# Side-chain substitutions in an antibody Fv modelled against a Pseudoalteromonas orphan protein

The target was an orphan protein from Pseudoalteromonas, or possibly one domain of it.

Target sequence: MNQAVLFNDDVSFDAQLQQLTFSAMANGQLIQCVIELTNFKLANKNEALVYFQLYKFDYEELAEQLIEDEEYDDNGLIVITQEF

Starting Fv, numbered sequentially along each chain: VH: DVQLQESGPSLVKPSQTLSLTCSVTGDSISRDVWSWIRKFPGNRLEYMGYVYNEDYTGYNPSLKSRISITRDTSKNQYYLDLNSVTTEDTATYYCANFGRNYWGQGTLVTVSA VL: DIVLTQSPATLSVTPGNSVSLSCRASQSIGSNLHWYQQKSHESPRLLIKYASRLESGIPSRFSGSGSGTDFTLSINSVETEDFGMYFCQQRKDLIFTFGGGTKLEIK

Co-folded model of the target and the binder:
């Protein structure tokens, strides 16, 4: 749809923080997107990557909207708190 | 763009292993979750399980002792093996990717002596 | 294990009337409930994601509601093309179980 935002296939998982991180290119800049989970725990990397793959397009849609709205945090990150 | 196609025998004898192949075209099966589902006579659907990689699968507990789902990324295929079948395993078998909402067309497997 | 119970098992309706189909989860699944239609000799077709989000290309006469344990699929002004099986599916855990289905038949 919007050709200005391109998502990389580079998801990673931090088990201590319960965060999934992936990146996008928008307007020539690399933007980090972080999914912060508070209501459930992903036990390991494989479970987290399976979760991400099941909801990947939903998360990319949210990230694209936040990027278009310029809703970066103080560190320049796109933070997503939506859980599925 | 992405297509899933089931293949395998349409008739299997009781006590044998039911083996099916899902061939995926239009994208790589790597780094994604690939599932098997079946529909019984009477129209009930059963989620059978999934494969993510060789070390990470998930199976319906009702099938756990009999089911194996594997993949071959070089052939872009994944597989269902269901051991020790009975006539109650007669169903239409589907391969699917739920994250991307892709389904195969389904293949009927009849278990009969 | 999350069990989904659909009711009624069969629902007969005259085209033009509206219907509601029920799906009840054995435990709270938030909004992680999808609805599928399956016509004879076809693969399941996704109608509703996350309890209430209409999938692209699905007619607006379909809608979904609910959260937690009680979910409803509504069809406003049923058309003859709508008959078939309807299934709910939970995606709260990684073993995506289905409900037993509701058969919608044209009266």
């Amino acid at each position: 749809m919007n050709q200005a935002v391109l998502f990389n296939d580079d998801v990673s998982f931090d088990a201590q923080l319960q965060q999934l991180t992936f990146s996008a290119m928008a307007n020539g800049q690399l933007i980090q997107c972080v999914i912060e989970l508070t209501n459930f725990k992903l036990a390991n990397k494989n479970e987290a990557l399976v979760y991400f793959q099941l909801y990947k397009f939903d998360y990319e849609e949210l990230a694209e909207q936040l990027i278009e709205d310029e809703e970066y945090d103080d560190n320049g990150l796109i933070v997503i708190t939506q859980e599925f | 763009d992405v297509q899933l196609q089931e293949s395998g025998p349409s008739l299997v004898k009781p006590s044998q292993t039911l083996s099916l192949t899902c061939s995926v075209t239009g994208d790589s099966i790597s780094r994604d979750v690939w599932s098997w589902i079946r529909k019984f006579p009477g129209n009930r659907l059963e989620y059978m399980g999934y494969v993510y990689n060789e070390d990470y699968t998930g199976y319906n507990p009702s099938l756990k002792s009999r089911i194996s789902i594997t993949r071959d990324t070089s052939k872009n295929q994944y597989y269902l093996d269901l051991n020790s079948v009975t006539t109650e395993d007669t169903a239409t078998y589907y391969c699917a990717n739920f994250g991307r909402n892709y389904w195969g067309q389904g293949t009927l497997v009849t278990v009969s002596a | 294990d999350i069990v989904l119970t659909q009711s009624p098992a069969t629902l007969s309706v005259t085209p033009g009337n509206s219907v509601s189909l029920s799906c009840r989860a054995s435990q709270s699944i938030g909004s992680n409930l999808h609805w599928y239609q399956q016509k004879s000799h076809e693969s399941p077709r996704l109608l509703i994601k996350y309890a209430s989000r209409l999938e692209s290309g699905i007619p607006s006469r379909f809608s979904g509601s609910g959260s937690g344990t009680d979910f409803t699929l509504s069809i406003n002004s049923v058309e003859t093309e709508d008959f078939g099986m309807y299934f709910c599916q939970q995606r709260k855990d990684l073993i995506f179980t289905f409900g037993g289905g509701t058969k919608l038949e044209i009266k």

All structures and outcomes described here were computed, and none was measured in an assay.

## Contacts along the target helices

The first design combined heavy V33F, heavy G99Y and light Y50W. Heavy V33 had rested against target V50 and L54, heavy G99 had grazed target Q53, L54 and F57, and light Y50 had contacted target Y55, D58 and F84, with a hydrogen bond to D58. All told, the variant was predicted to bind far more weakly. It could not be placed reliably on the target. Every substitution added bulk, so crowding was plausible, though none could be blamed individually.

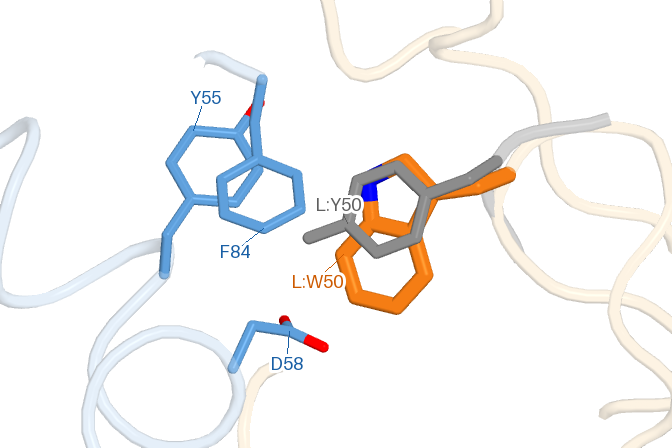
Light Y50W beside target Y55, D58 and F84, with the old side chain gray, the new one orange and target residues blue. The close-ups each come from a single predicted structure, whose polar contacts are dashed; some don't hold up in repeat predictions, and the text doesn't count them.

The next design paired heavy Y52I, at a residue lying against target L49 and V50, with heavy G99L. As a result, predicted affinity fell sharply, and the binding geometry became uncertain. Either the loss of the flat ring or the bulk of leucine in place of glycine could have been responsible.

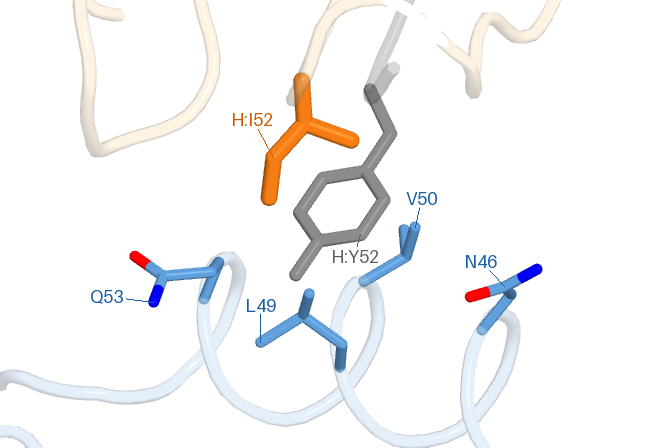
Heavy Y52I with target N46, L49, V50 and Q53.

Heavy V33M alone changed the valine that met target V50 and L54. With this substitution, modelled binding dropped steeply, and no dependable complex emerged. Since methionine is also hydrophobic, the likely problem was shape: a long, flexible chain had replaced a compact, branched one.

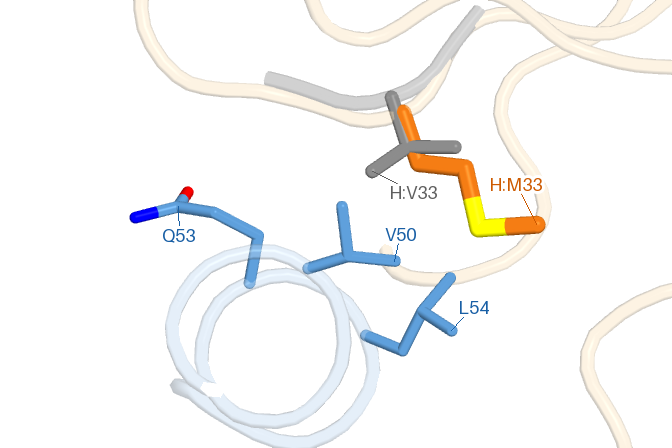
Heavy V33M, laid onto the parent's pose, with target V50, Q53 and L54.

Light K49G, R91K and F96Y were made together. Light K49 had formed a salt bridge with target D58, light R91 a backbone hydrogen bond with target Y55, and light F96 a nonpolar contact with target L54. Upon these substitutions, the complex was predicted to form far less readily, and its arrangement was unresolved. Glycine could not supply the salt bridge, and tyrosine added a hydroxyl at a hydrophobic contact, but their effects were not separated.

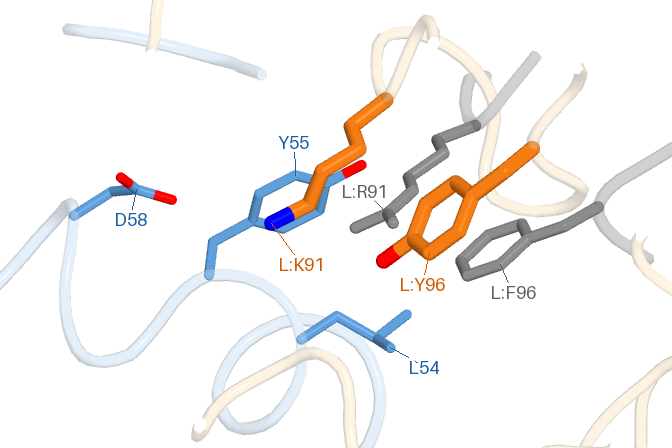
Light R91K and F96Y with target L54, Y55 and D58.

Heavy Y52F removed the hydroxyl from the ring beside target L49 and V50. Binding was predicted to be better, and this design became the parent sequence. The phenylalanine kept both contacts and also reached target N46. This largely nonpolar patch probably suited a ring with no polar group to desolvate.

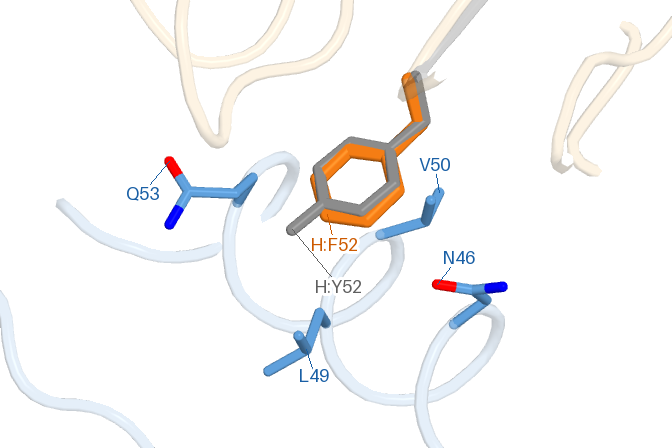
Heavy Y52F with target N46, L49, V50 and Q53.

## The CDR loops and the flanks of the site

Heavy R100S was combined with light N32G and Y50I. Heavy R100 had lain against target F57, close to the like charge of target K56. Light N32 had only brushed target F84, while light Y50 had met target Y55, D58 and F84. Adding these substitutions made predicted binding much weaker and left no credible pose. Any relief of charge repulsion was perhaps outweighed by the contact surface that the smaller side chains gave up.

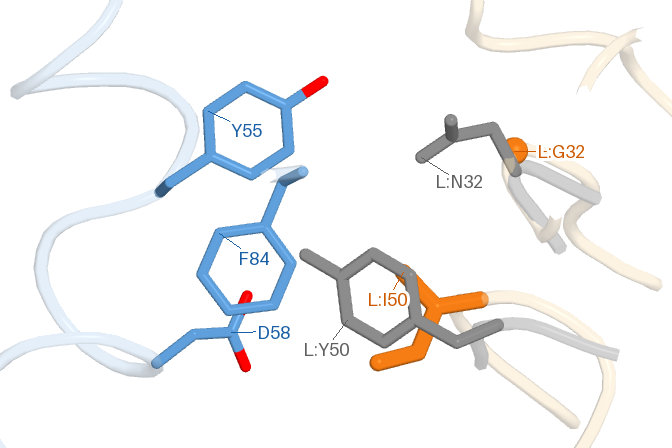
Light Y50I and N32G, laid onto the parent's pose, with target Y55, D58 and F84.

Another design carried heavy D32T, F52I and R100L. Heavy D32 had marginal contact with target Q53, heavy F52 covered target N46, L49 and V50, and heavy R100 adjoined target F57. Overall, the variant was expected to bind far more weakly, and its position on the target was undetermined. The result was consistent with a preference for a ring at heavy 52, although isoleucine was again accompanied by other changes.

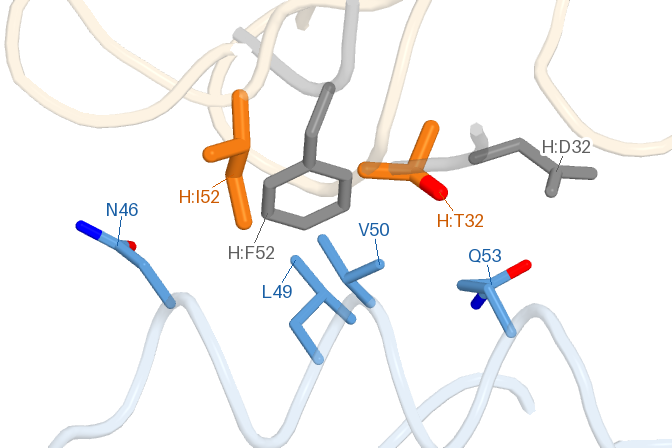
Heavy F52I and D32T with target N46, L49, V50 and Q53.

Heavy R31K and F52V were then tested with light R91L. Heavy R31 had made a salt bridge with target D9 and hydrogen bonds involving backbone atoms with D9 and Q53. Heavy F52 had sat on the target L49 and V50 patch, and light R91 had bonded to target Y55. Computed affinity decreased greatly, with no trustworthy structure to inspect. Valine may have been too small for that patch, but the two arginine replacements could also have contributed.

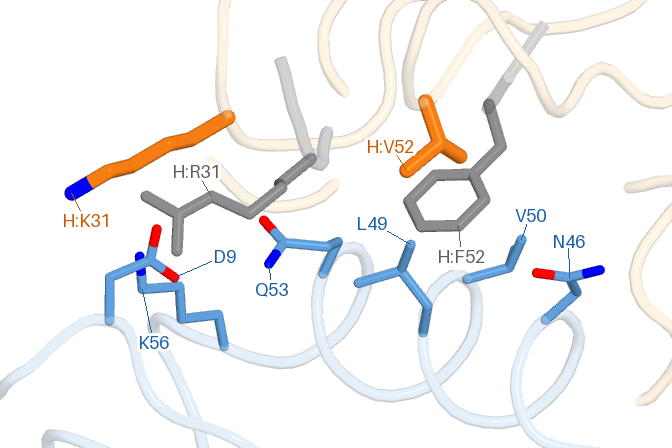
Heavy F52V and R31K with target D9, N46, L49, V50, Q53 and K56.

Heavy V33R placed a charge at the position facing target V50 and L54. Predicted binding went down severely, and the Fv found no well-defined orientation. Together with the methionine result, this suggested a pocket with little room for a long side chain, with burial of a charge as a possible further cost.

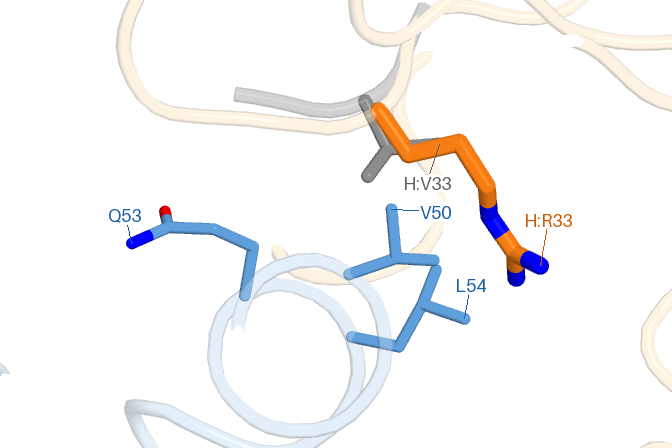
Heavy V33R, laid onto the parent's pose, with target V50, Q53 and L54.

Heavy G99A and light N32W altered two residues in slight contact with the target, the first with Q53, L54 and F57 and the second with F84. Upon these substitutions, the modelled complex formed more readily, and both entered the parent sequence. The alanine settled against target L54, and the tryptophan spread across target F40, Y51, Y55 and Q82. Heavy D32 gained a hydrogen bond to target Q53, while those from heavy R31 to target Q53 and heavy N53 to target N46 disappeared. Filling an aromatic hollow was a likely benefit, though neither substitution was tested alone.

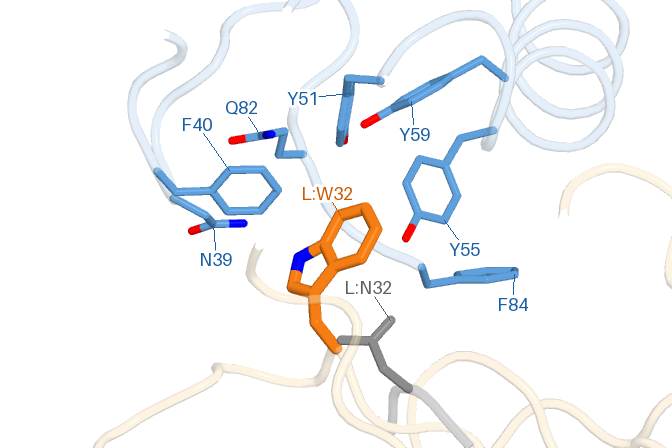
Light N32W with target N39, F40, Y51, Y55, Y59, Q82 and F84.

## The aromatic cluster and the acidic edge

Heavy F52Y was joined by light W32L and K92A. Heavy F52 now touched target L49, V50 and Q53, and light W32 occupied the aromatic hollow. Light K92 lay against target F40 and hydrogen-bonded to the backbone of target N39. With these made, binding was predicted to be far poorer. Leucine reached only target F84, alanine scarcely met F40, and both heavy 52 and heavy D32 lost contact with Q53. Reduced coverage of the hollow probably mattered, alongside the return of the less favored tyrosine.

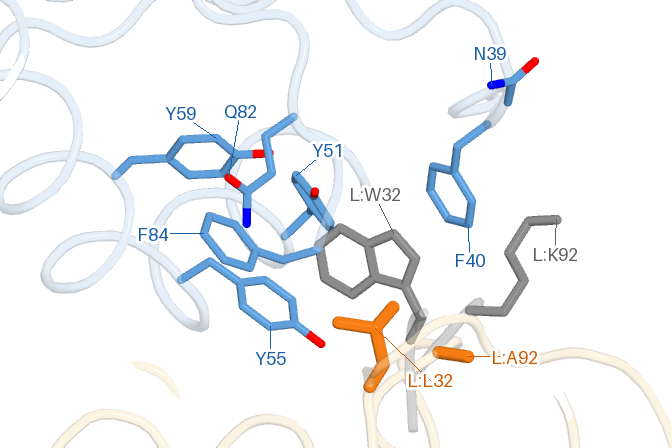
Light W32L and K92A with target N39, F40, Y51, Y55, Y59, Q82 and F84.

Heavy Y50D and light K49E replaced, respectively, a ring against target V50 and the salt-bridge partner of target D58. Adding them made computed binding much weaker. Neither acid kept a persistent target contact, and light W32, Y50 and L94 lost their contacts with target Y51, Y55 and V50, respectively. Repulsion from target D58 and the loss of nonpolar cover over target V50 were both plausible causes.

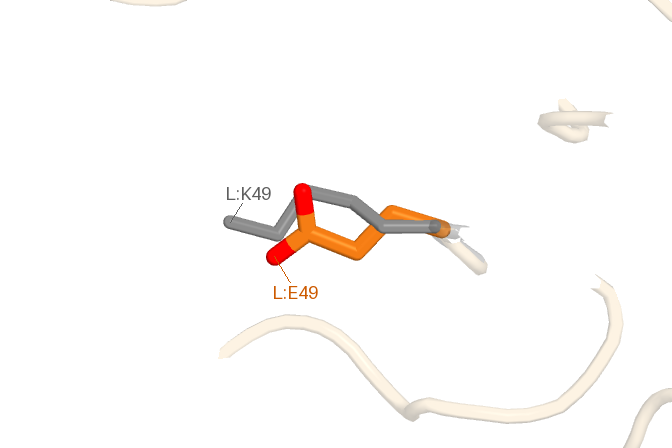
Light K49E, with the old binder laid onto the new pose and no target residue near enough to draw.

Light R91M and L94F changed the backbone hydrogen-bond partner of target Y55 and a leucine nestled among target E47, V50 and Y51. Taken together, they gave a variant predicted to bind far more weakly. Methionine lay against target L54 and Y55 without the hydrogen bond, and phenylalanine exchanged V50 for L54. Light W32 also lost target Y55, and light K92 lost its bond to target N39. The new side chains may have shifted CDR-L3 and disturbed neighboring contacts.

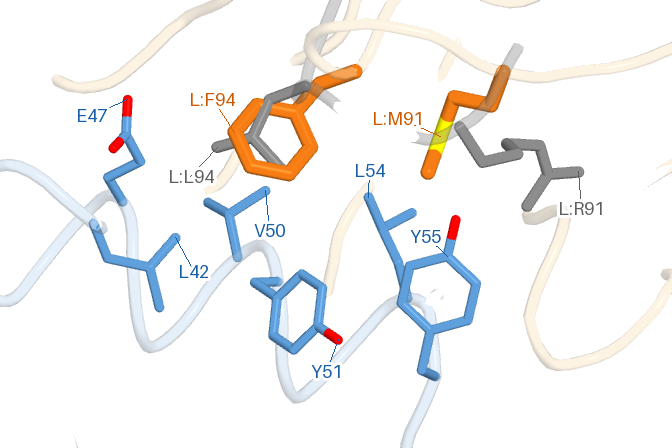
Light L94F and R91M with target L42, E47, V50, Y51, L54 and Y55.

Light S31N modified a residue with no lasting target contact. Predicted affinity held about level, and the substitution was not retained. Asparagine only skimmed target F84, probably too lightly to matter.

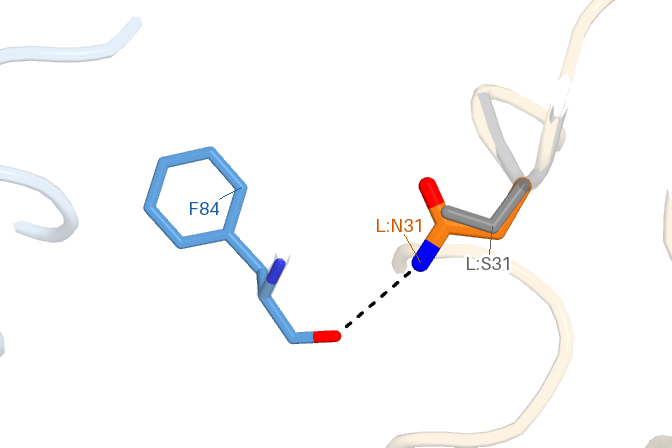
Light S31N with target F84.

## The periphery and the supporting rings

Heavy R31S, heavy E54D and light D93S came next. Of the original residues, only heavy R31 engaged the target consistently, through its salt bridge to D9. With these substitutions, modelled binding went up, and all three were carried into the parent sequence. Heavy S31 grazed target Q53, light S93 grazed target F40, and heavy D54 remained out of contact. Light R91 exchanged its backbone hydrogen bond to target Y55 for a side-chain one, while light K92 lost its bond to target N39. These contacts did not clearly explain the gain, but they showed that the D9 salt bridge was dispensable here.

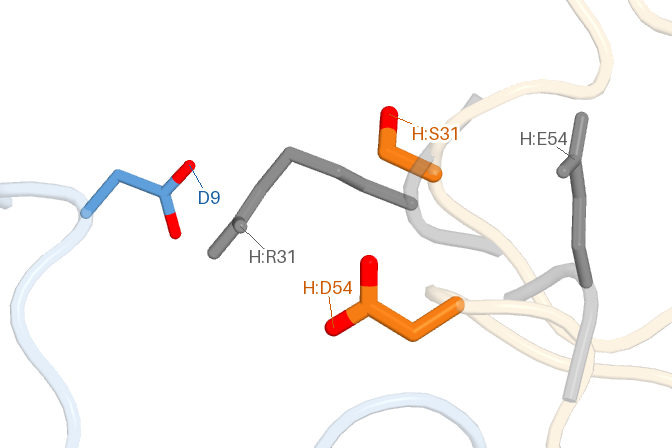
Heavy R31S and E54D with target D9.

Heavy Y50D was then examined alone, again replacing the ring against target V50. The complex was predicted to form far less readily. Aspartate made no sustained contact, and light R91 lost its hydrogen bond to target Y55, while light L94 and F96 lost their contacts with target V50 and L54. The tyrosine therefore seemed both to cover V50 and to brace the adjacent light-chain loop.

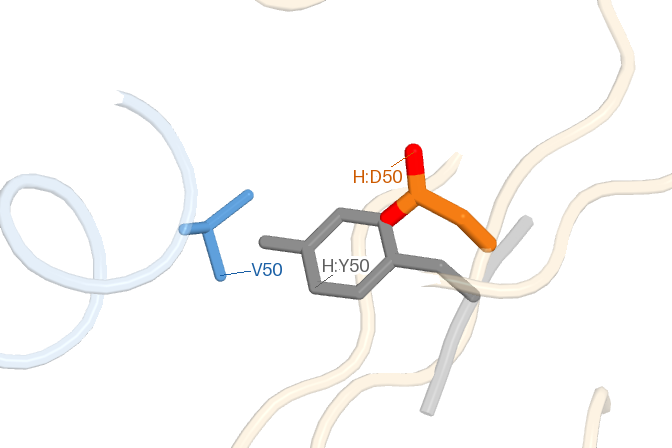
Heavy Y50D with target V50.

Light Y50F removed the hydroxyl from the residue that contacted target Y55, D58 and F84 and hydrogen-bonded to D58. Predicted binding was comparable, and the parent kept its tyrosine. Phenylalanine preserved the packing without the hydrogen bond, suggesting that the ring supplied most of this position's value.

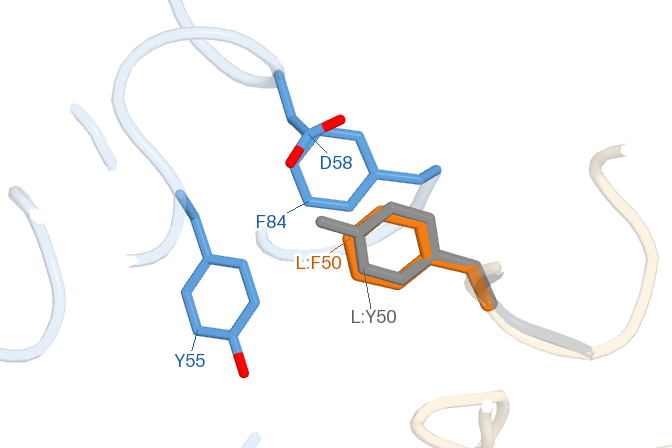
Light Y50F with target Y55, D58 and F84.

Heavy F98L replaced a ring that only just reached target L54. Adding it made no appreciable difference to predicted binding, and it was not kept. Leucine had no stable target contact, although light K92 regained its bond to the backbone of target N39. The original contact had probably contributed little.

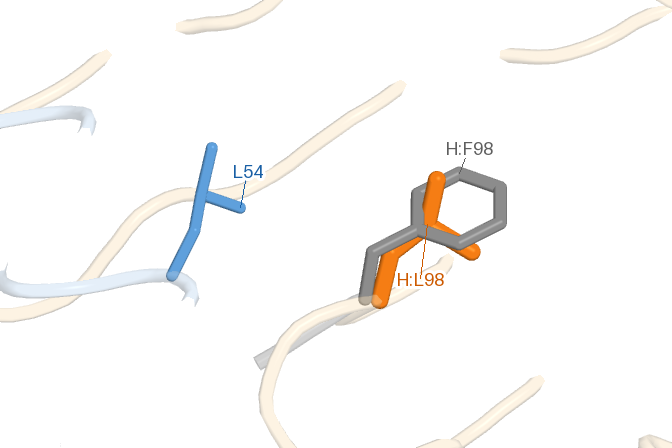
Heavy F98L with target L54.

## What the predictions favored at this interface

The best design carried heavy R31S, Y52F, E54D and G99A with light N32W and D93S. It had a confidently modelled interface and was predicted to bind far better than the starting Fv.

Final sequence: VH: DVQLQESGPSLVKPSQTLSLTCSVTGDSISSDVWSWIRKFPGNRLEYMGYVFNDDYTGYNPSLKSRISITRDTSKNQYYLDLNSVTTEDTATYYCANFARNYWGQGTLVTVSA VL: DIVLTQSPATLSVTPGNSVSLSCRASQSIGSWLHWYQQKSHESPRLLIKYASRLESGIPSRFSGSGSGTDFTLSINSVETEDFGMYFCQQRKSLIFTFGGGTKLEIK

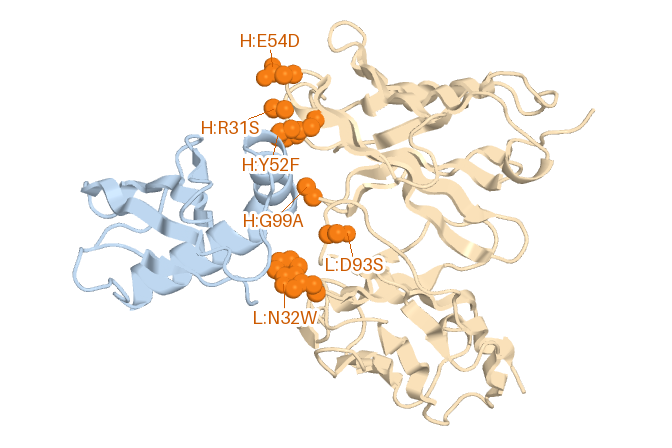
The final complex, with the target pale blue, the binder pale orange and side chains that differ from the start as orange spheres.

The predictions favored close nonpolar coverage of target L49, V50 and L54. The clearest preferences were compact valine at heavy 33, tyrosine over aspartate at heavy 50, and phenylalanine over tyrosine at heavy 52. Alanine at heavy 99 and light L94 and F96 completed this surface. The aromatic region around target Y51, Y55 and F84 appeared to suit tryptophan at light 32 and either tyrosine or phenylalanine at light 50.

Around this core, the best design paired light K49 and R53 with target D58, and light R53 also with target E61. It retained hydrogen bonds from light R91 to target Y55 and from heavy D32 to target Q53, although these polar contacts were not tested in isolation. Heavy 31, heavy 98 and light 31 tolerated at least some change.

The predictions argued most directly against long side chains at heavy 33 and aspartate at heavy 50. More tentatively, because the evidence came from combined substitutions, they disfavored aliphatic residues at heavy 52, bulk at heavy 99, smaller residues in place of light W32, replacement of light R91, and an acid facing target D58.